Interviewer: The target is a toxin-antitoxin system antitoxin component (TIGR02293 family) from Rhizobiaceae.

Target sequence: MNVRKGTPPVISEAQIMTKAAVIAADRLGLDTATFATTIGVSETRIVEMTRLEDLLRKGTPPFERALLLIRLFRTLKHAGDEITARKWLHEQNDAMGCRPIEMVTEPDNLGKLIRHLEDEAMAREPGCMDGVQ

Starting antibody Fv: VH: EVQLQESGPSLVKPSQTLSLTCSVTGDSNNKDSWSWIRKFPGNKLEYMGYIKSNGDTYYHPSLKSRISITRDTSKNQYYLQLNSVTTEDTATYYCAREGLEYWGQGTSVTVSS VL: DIVLTQSPATLSVTPGDSVSLSCRASQSIIFFLHWYQQKSHESPRLLIKYTDDLLSGIPSRFSGSGSGTDFTLSINSVETEDFGMYFCQQDAIPSITFGGGTKLEIK

Predicted starting complex, target first:
């Protein structure tokens, strides 16, 4: 029985969310420092999360940023294969003027990146990701 | 080319201990953990637990009082013990590599008087 | 534990039909849903990991979709070697569980 004072289902959700965020970061090729910056926690916290010894809490900024990261992972995988998506994320994109991974570590840019990718899934929208300032 | 083979008795009496061996052959560069799963009559699958290369174990809570998973890394063998068996433990038993991508062929165990 | 409910229990089709098998979780498992095939007298074979990751060597007529609590395995143009049992499995929490299975059989 997952028991925290008065909220057993919340503990299960926190474990699942934390595990999903860790897997998404790994599959996207984020190192510990980048993952920590992306969701706004210390690198020590990332290590504890990988062991499920510290959990993301619903309603906190790290939890919300982790949701965006998981969504990015699923969106990139849906748009192509995982290998291509990971390579695209880490390589210089001349149209954007940066590596897309540099947008991931800034929360406002992460949201914009996801919305751009989801719009590109529409028919006849060819092209590179728009760089934002 | 990793291959897994389960072995052990096909018939065990109630209240006895069921002991099974998983022998792993081929490339041994995978070192994380090894799982035991069983399939009951009627096609129900139950995850039983795992052992990691460092010796750490996980047991499904429903079996925790009766199960033991151990290993001999020098022989590349992994062992399941299930104590105090009943007819409800009649099943096909599988070992699998973590991630459940590679499974042994399974060994059928009947618990009967 | 997280209960996985598969439907239908049995699906009778002719080769060439396209089918969808359902798996529903008792709580959100995000994408931690995996699909297995098991033919008579064989061990389970992993087809799809993490909802929609088709494993190497699995025919492209197999695909997965879904998220949260509702997941689907689709087979486009069933072939005779596809008949057998199909199981979903979750590993969102350490208490790994399997669905009850769907039997895909020839009509």
């Amino acid at each position: 029985m997952n028991v925290r004072k008065g909220t057993p289902p919340v503990i299960s959700e926190a474990q699942i969310m934390t595990k999903a965020a860790v897997i998404a970061a790994d599959r996207l090729g984020l190192d510990t420092a980048t993952f920590a910056t992306t969701i706004g926690v210390s690198e020590t916290r990332i290590v504890e999360m990988t062991r499920l010894e510290d959990l993301l809490r619903k309603g906190t900024p790290p939890f919300e940023r982790a949701l965006l990261l998981i969504r990015l992972f699923r969106t990139l995988k849906h748009a192509g294969d995982e290998i291509t998506a990971r390579k695209w994320l880490h390589e210089q994109n001349d149209a954007m003027g940066c590596r897309p991974i540099e947008m991931v570590t800034e929360p406002d840019n992460l949201g914009k990146l996801i919305r751009h990718l989801e719009d590109e899934a529409m028919a006849r929208e060819p092209g590179c990701m728009d760089g934002v300032q | 080319e990793v291959q897994l083979q389960e072995s052990g008795p096909s018939l065990v009496k109630p209240s006895q201990t069921l002991s099974l061996t998983c022998s792993v052959t081929g490339d041994s560069n995978n070192k994380d953990s090894w799982s035991w799963i069983r399939k009951f009559p009627g096609n129900k699958l139950e995850y039983m637990g795992y052992i990691k290369s460092n010796g750490d174990t996980y047991y499904h809570p429903s079996l925790k009082s009766r199960i033991s998973i151990t290993r001999d890394t020098s022989k590349n063998q992994y062992y399941l013990q299930l104590n105090s068996v009943t007819t409800e433990d009649t099943a096909t038993y599988y070992c699998a590599r973590e991630g459940l991508e590679y499974w042994g062929q399974g060994t059928s165990v009947t618990v009967s008087s | 534990d997280i209960v996985l409910t598969q439907s239908p229990a049995t699906l009778s089709v002719t080769p060439g039909d396209s089918v969808s098998l359902s798996c529903r979780a008792s709580q959100s498992i995000i994408f931690f849903l995996h699909w297995y095939q098991q033919k008579s007298h064989e061990s389970p074979r992993l087809l799809i990991k993490y909802t929609d990751d088709l494993l190497s060597g699995i025919p492209s007529r197999f695909s997965g979709s879904g998220s949260g609590t509702d997941f689907t395995l689709s087979i486009n143009s069933v072939e005779t070697e596809d008949f057998g049992m199909y199981f979903c499995q979750q590993d969102a929490i350490p208490s790994i569980t399997f669905g009850g299975g769907t039997k895909l059989e020839i009509k």

Designer: Every structure here, and every gain, loss or tie, is a computational estimate rather than a measurement.

Interviewer: Numbering each chain sequentially, does VL T51A/D91Q retain less affinity than the starting baseline?

Designer: Yes, it is predicted to retain less. VL T51 in CDR-L2 only grazes target R74, while VL D91 in CDR-L3 hydrogen-bonds to target K19 through its backbone. The variant has no reliable pose, so its contacts are unknown and either substitution could be responsible.

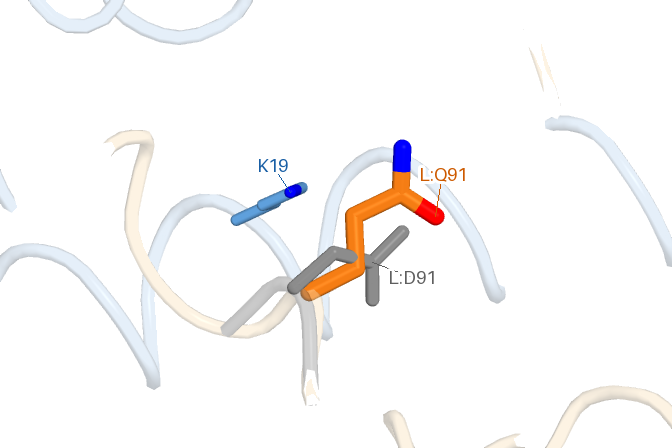
VL D91Q near target K19, overlaid on the earlier pose, with the old side chain gray, the new one orange and target residues blue. Only one of the repeated predictions is pictured each time, with dashes for its possible hydrogen bonds; the text follows the consensus of the predictions, so the two can differ.

Interviewer: Explain what VL F31R/D91N does to binding.

Designer: It impairs predicted binding. VL F31 in CDR-L1 lies against target A20, I70, F73 and R74. Arginine would bring positive charge to a largely hydrophobic patch that already has an arginine. That is a plausible cost, but VL D91 also changes and the pose is uncertain.

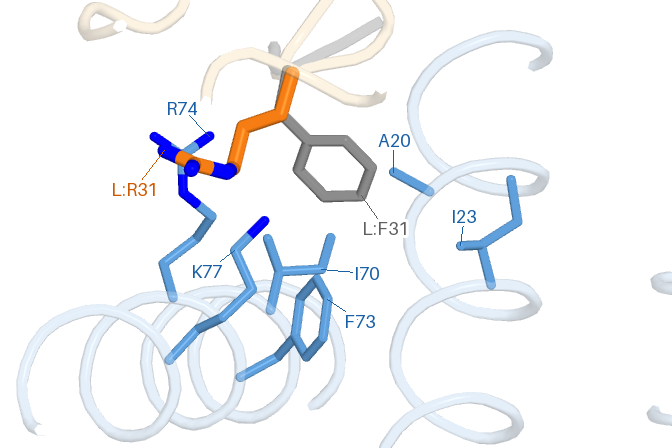
VL F31R overlaid on the earlier pose, near target A20, I70, F73 and R74.

Interviewer: Quick sanity check on VL F31L/D53N: gain, loss, or wash?

Designer: A predicted loss, with no dependable pose. Leucine is hydrophobic but lacks the broad ring of VL F31. Asparagine removes the charge behind VL D53's salt bridge to target K77, and any relief from repulsion by nearby target E82 apparently cannot offset the combined cost.

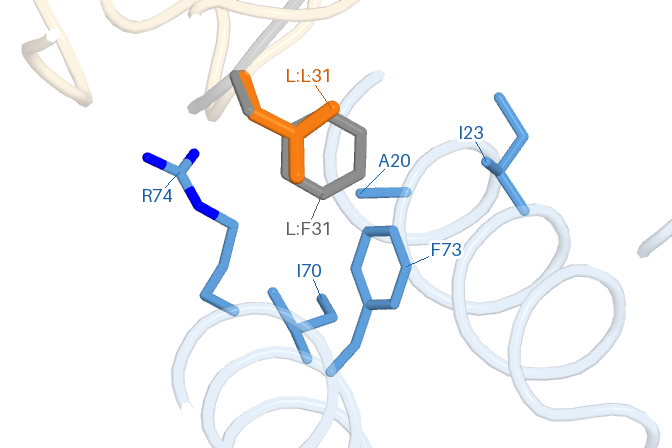
VL F31L overlaid on the earlier pose, near target A20, I70 and F73.

Interviewer: Would you expect VL I29F/I30E to help engage the target?

Designer: No, it is expected to hinder engagement. VL I29 only brushes target I16, but VL I30 nestles against target I16, M17 and A20. Burying glutamate there would probably be costly, and the added ring might distort CDR-L1. Neither can be checked without a settled pose.

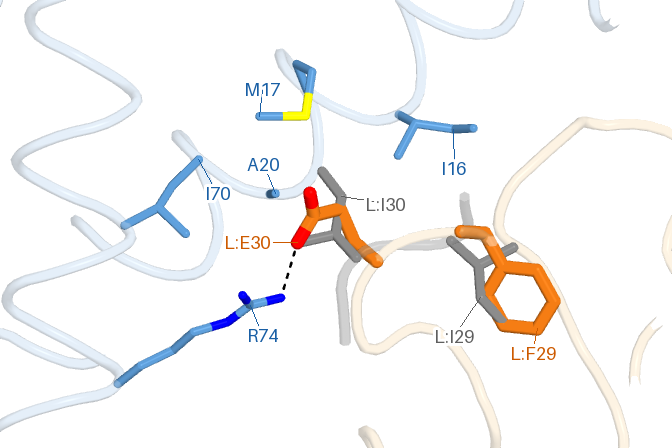
VL I29F/I30E with target I16, M17 and A20.

Interviewer: How should VL F31L/A92D rank against the baseline?

Designer: Below it, by prediction. The VL F31 ring goes again, and VL A92, which rests on target I16, becomes charged. Both could weaken hydrophobic packing, though the model cannot place the variant confidently.

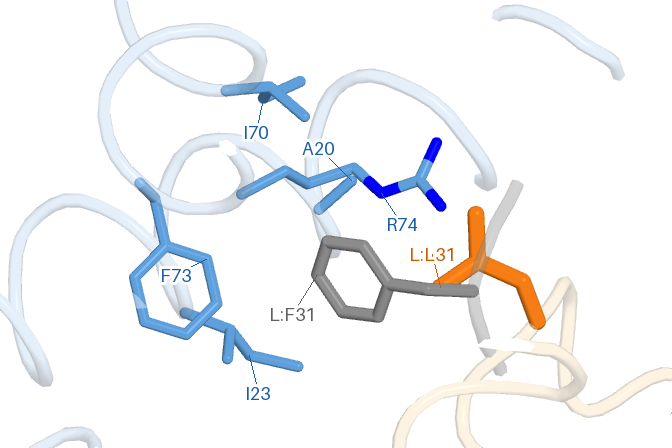
VL F31L with target A20, I70, F73 and R74.

Interviewer: Does VL I29V/D52G retain less affinity?

Designer: Yes, the model expects less. Valine trims a side chain that hardly meets the target. Glycine removes the carboxylate with which VL D52 bridges target R74 and K77. That seems the likelier cost, but this step doesn't isolate it, and the pose is unresolved.

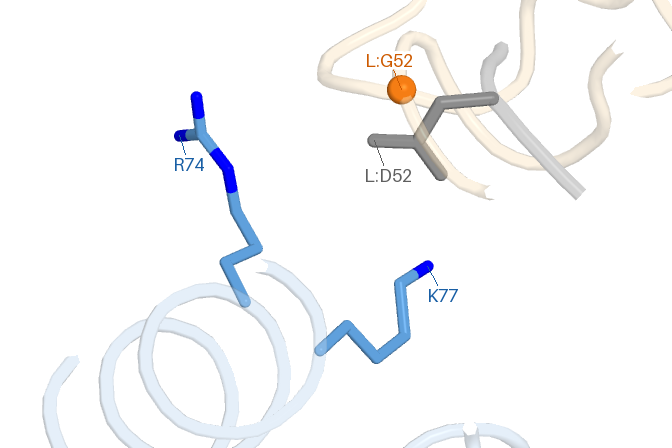
VL D52G with target R74 and K77.

Interviewer: What does VL F31Q/D53E do to binding?

Designer: It weakens binding in the model, leaving no trustworthy pose. Glutamine puts a polar group where the VL F31 ring meets the target's hydrophobic patch. Glutamate keeps VL D53's charge, but its extra length might suit target K77 less well or approach target E82.

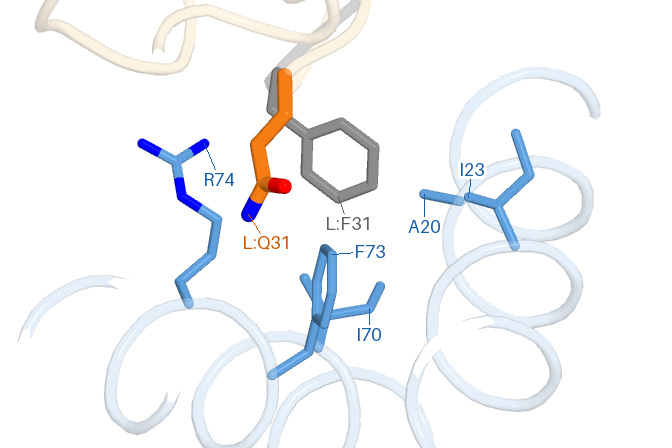
VL F31Q overlaid on the earlier pose, near target A20, I70 and F73.

Interviewer: VL I30F/Y50P: gain, loss, or wash?

Designer: A computed loss. Phenylalanine may crowd the space VL I30 fills beside target I16 and M17. Proline removes the VL Y50 ring from target I23 and R27 and constrains the CDR-L2 backbone. With the placement uncertain, both explanations are tentative.

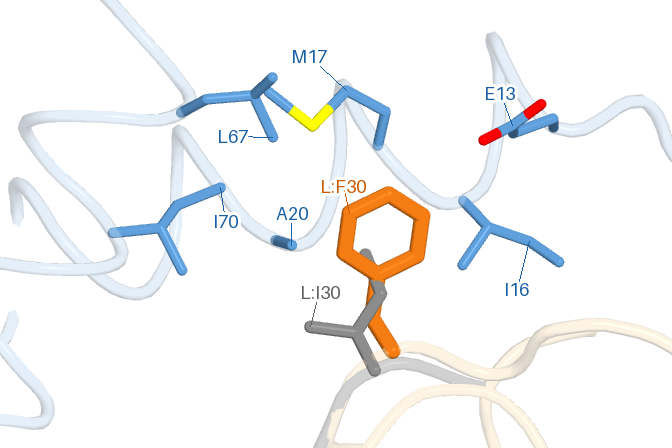
VL I30F with target I16, M17, A20 and I70.

Interviewer: Should VL D91S alone help?

Designer: No, it should hinder predicted binding, and it yields no convincing pose. Serine could still make a backbone hydrogen bond to target K19, so that contact doesn't explain the result. Perhaps the negative charge near the lysine matters, which would also fit the earlier glutamine and asparagine variants.

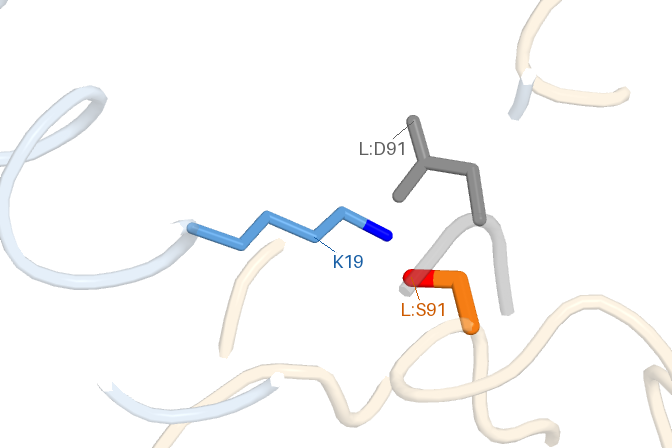
VL D91S with target K19.

Interviewer: Where does VH D32S with VL I93L rank?

Designer: Far above the baseline in predicted binding, so both substitutions are carried forward. VL I93 in CDR-L3 contacts target I16, and leucine reaches target S12 as well, perhaps because it branches farther from the backbone. VH position 32 in CDR-H1 has no stable target contact before or after. This step cannot divide the credit.

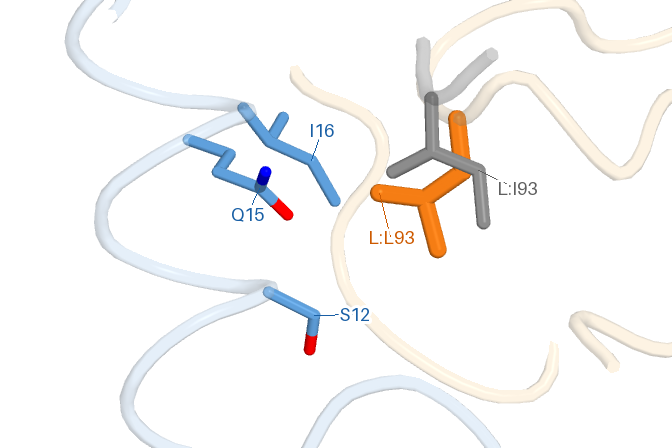
VL I93L with target S12, Q15 and I16.

Interviewer: Does VL F31Y/D53F retain less affinity than this new baseline?

Designer: Yes, far less by prediction, with no clear pose. In the baseline, VL F31 also reaches target I23, and VL D53 forms salt bridges with target R27 and K77. Phenylalanine cannot make those bridges, and tyrosine's hydroxyl may sit poorly in the hydrophobic patch.

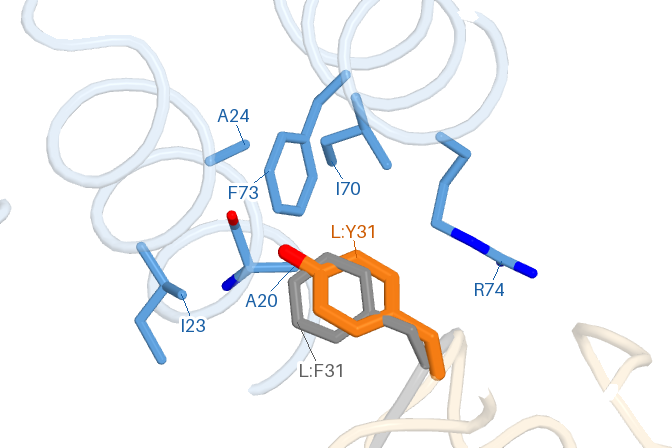
VL F31Y overlaid on the earlier pose, near target A20, I23, I70 and F73.

Interviewer: Explain the effect of VL Y50T/I96L.

Designer: It enhances predicted binding and becomes the baseline. VL Y50 leans on target R27, whereas threonine only skims it. VL position 96 has no lasting target contact with either side chain. These contacts don't explain the gain, though the tyrosine ring appears dispensable.

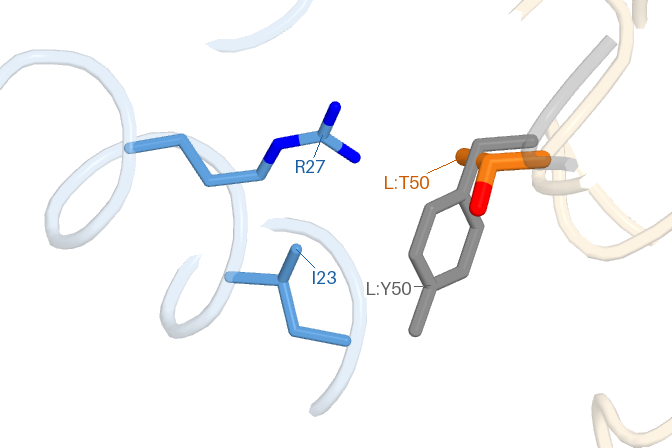
VL Y50T with target I23 and R27.

Interviewer: Quick check on VL T51A/A92N: gain, loss, or wash?

Designer: A large predicted loss, and the pose is unreliable. VL T51 has only a glancing contact with target R74. At VL 92, asparagine would press a larger, polar group against target I16. That echoes the aspartate variant, but T51A also appeared in an earlier loss, so either could matter.

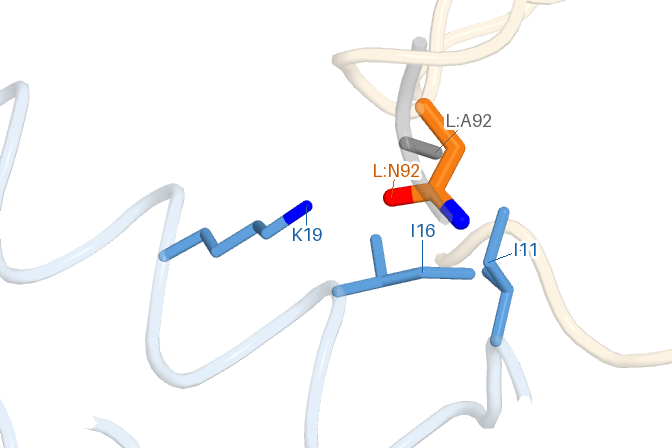
VL A92N with target I11, I16 and K19.

Interviewer: Would you expect the reversion VL L93I to help?

Designer: No, it is expected to hinder engagement severely. VL L93 sits against target S12 and I16, and with isoleucine the model finds no firm pose. The two are isomers, so shape probably matters here as well as hydrophobicity. This step isolates leucine's value in the current baseline, while leaving the contribution of VH D32S unknown.

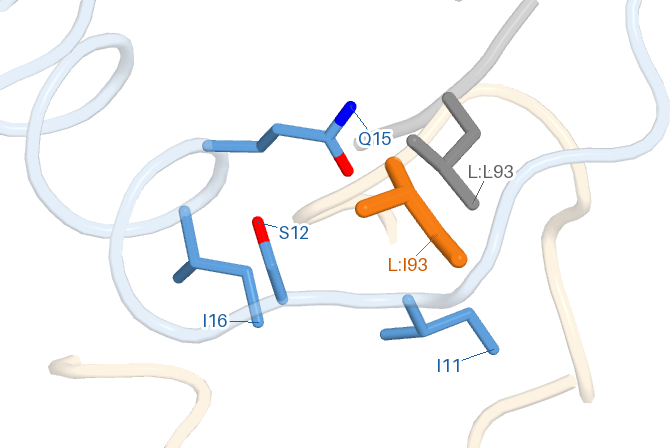
VL L93I with target S12, Q15 and I16.

Interviewer: How does VL D52N/D53L rank?

Designer: Far below the baseline in computed binding. VL D52 pairs with target K77, and VL D53 with target R27 and K77. The variant has no credible pose, but neutralizing both plausibly removes CDR-L2's attraction to this basic patch.

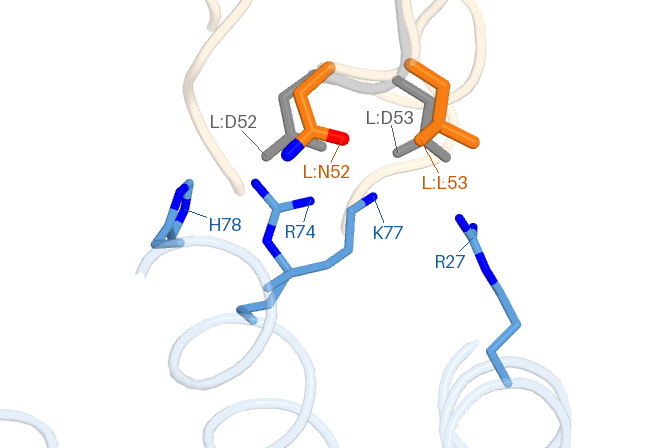
VL D52N/D53L overlaid on the earlier pose, near target R27, R74 and K77.

Interviewer: Does VL F32L retain less affinity?

Designer: No, it is predicted to hold more, and it becomes the baseline. VL F32 in CDR-L1 contacts target I16, K19, A20 and I23, while leucine keeps only K19 and A20. However, VL D91 gains a salt bridge to target K19, and VL T50 a hydrogen bond to target R27. The smaller side chain may let these partners settle closer, apparently outweighing a new, potentially repulsive approach of VL K49 to target R27.

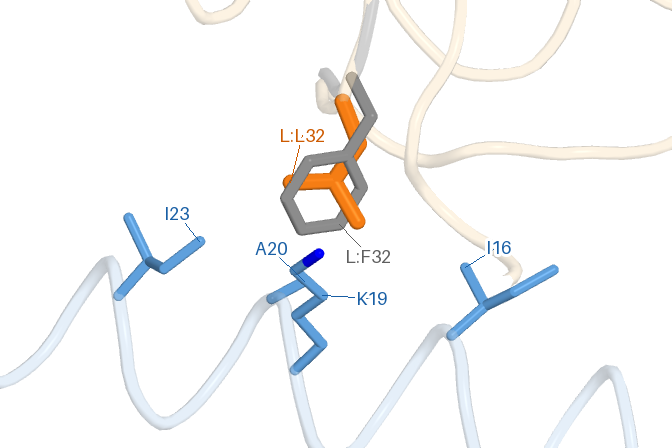
VL F32L with target I16, K19, A20 and I23.

Interviewer: What does VL A92H/L93K do to binding?

Designer: It sharply impairs predicted binding, and the antibody adopts a different pose. In the baseline, VL A92 contacts target I16, and VL L93 covers target S12, Q15 and I16. Now histidine hydrogen-bonds to target D26, and lysine has no consistent contact. The new bond seems a poor exchange for the packing around target I16.

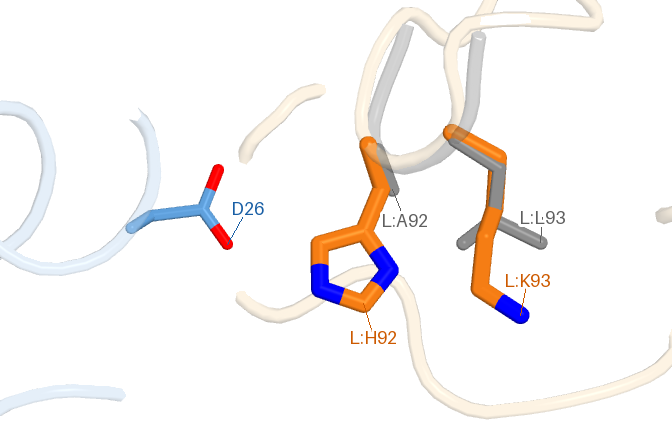
VL A92H/L93K with target D26, the earlier binder overlaid on the new pose.

Interviewer: Which design is best overall?

Designer: The one carrying VH D32S and VL F32L/Y50T/I93L/I96L. Its predicted binding is far better than the start's, and its interface is modelled with confidence.

Final sequences: VH: EVQLQESGPSLVKPSQTLSLTCSVTGDSNNKSSWSWIRKFPGNKLEYMGYIKSNGDTYYHPSLKSRISITRDTSKNQYYLQLNSVTTEDTATYYCAREGLEYWGQGTSVTVSS VL: DIVLTQSPATLSVTPGDSVSLSCRASQSIIFLLHWYQQKSHESPRLLIKTTDDLLSGIPSRFSGSGSGTDFTLSINSVETEDFGMYFCQQDALPSLTFGGGTKLEIK

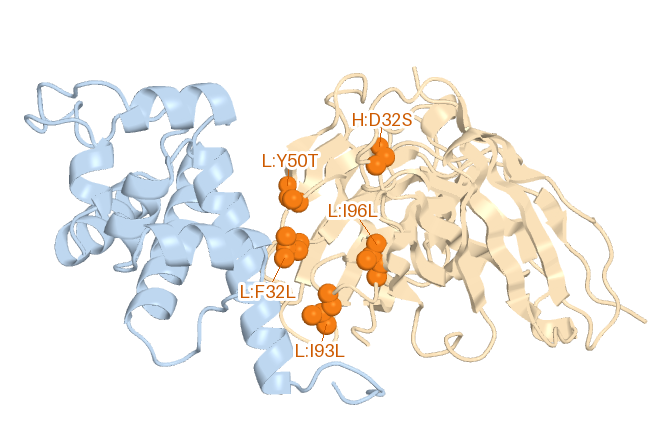
The final complex, with the target pale blue, the binder pale orange and side chains that differ from the start as orange spheres.

Interviewer: What does this target want from a binder?

Designer: The predictions favor hydrophobic packing on its helices, flanked by acidic side chains, all supplied by VL. They favor keeping VL I30 against target I16, M17, A20 and I70, and VL F31 against target A20, I23, I70, F73 and R74. Around target I16, they favor a small alanine at VL 92 and leucine at VL 93.

The target's basic residues suit aspartates: VL D52 for R74 and K77, VL D53 for R27 and K77, and VL D91 for K19. Leucine beats phenylalanine at VL 32, and threonine at VL 50 can hydrogen-bond to target R27. VL Q27 and the backbone of VL G66 add hydrogen bonds to target S12 and R74, respectively, though neither position is varied.

The predictions argue against neutralizing those aspartates, replacing VL F31, or putting polar or charged groups against target I16. Most of that evidence comes from paired substitutions without reliable poses, so the clearest individual preferences are VL L32, D91 and L93.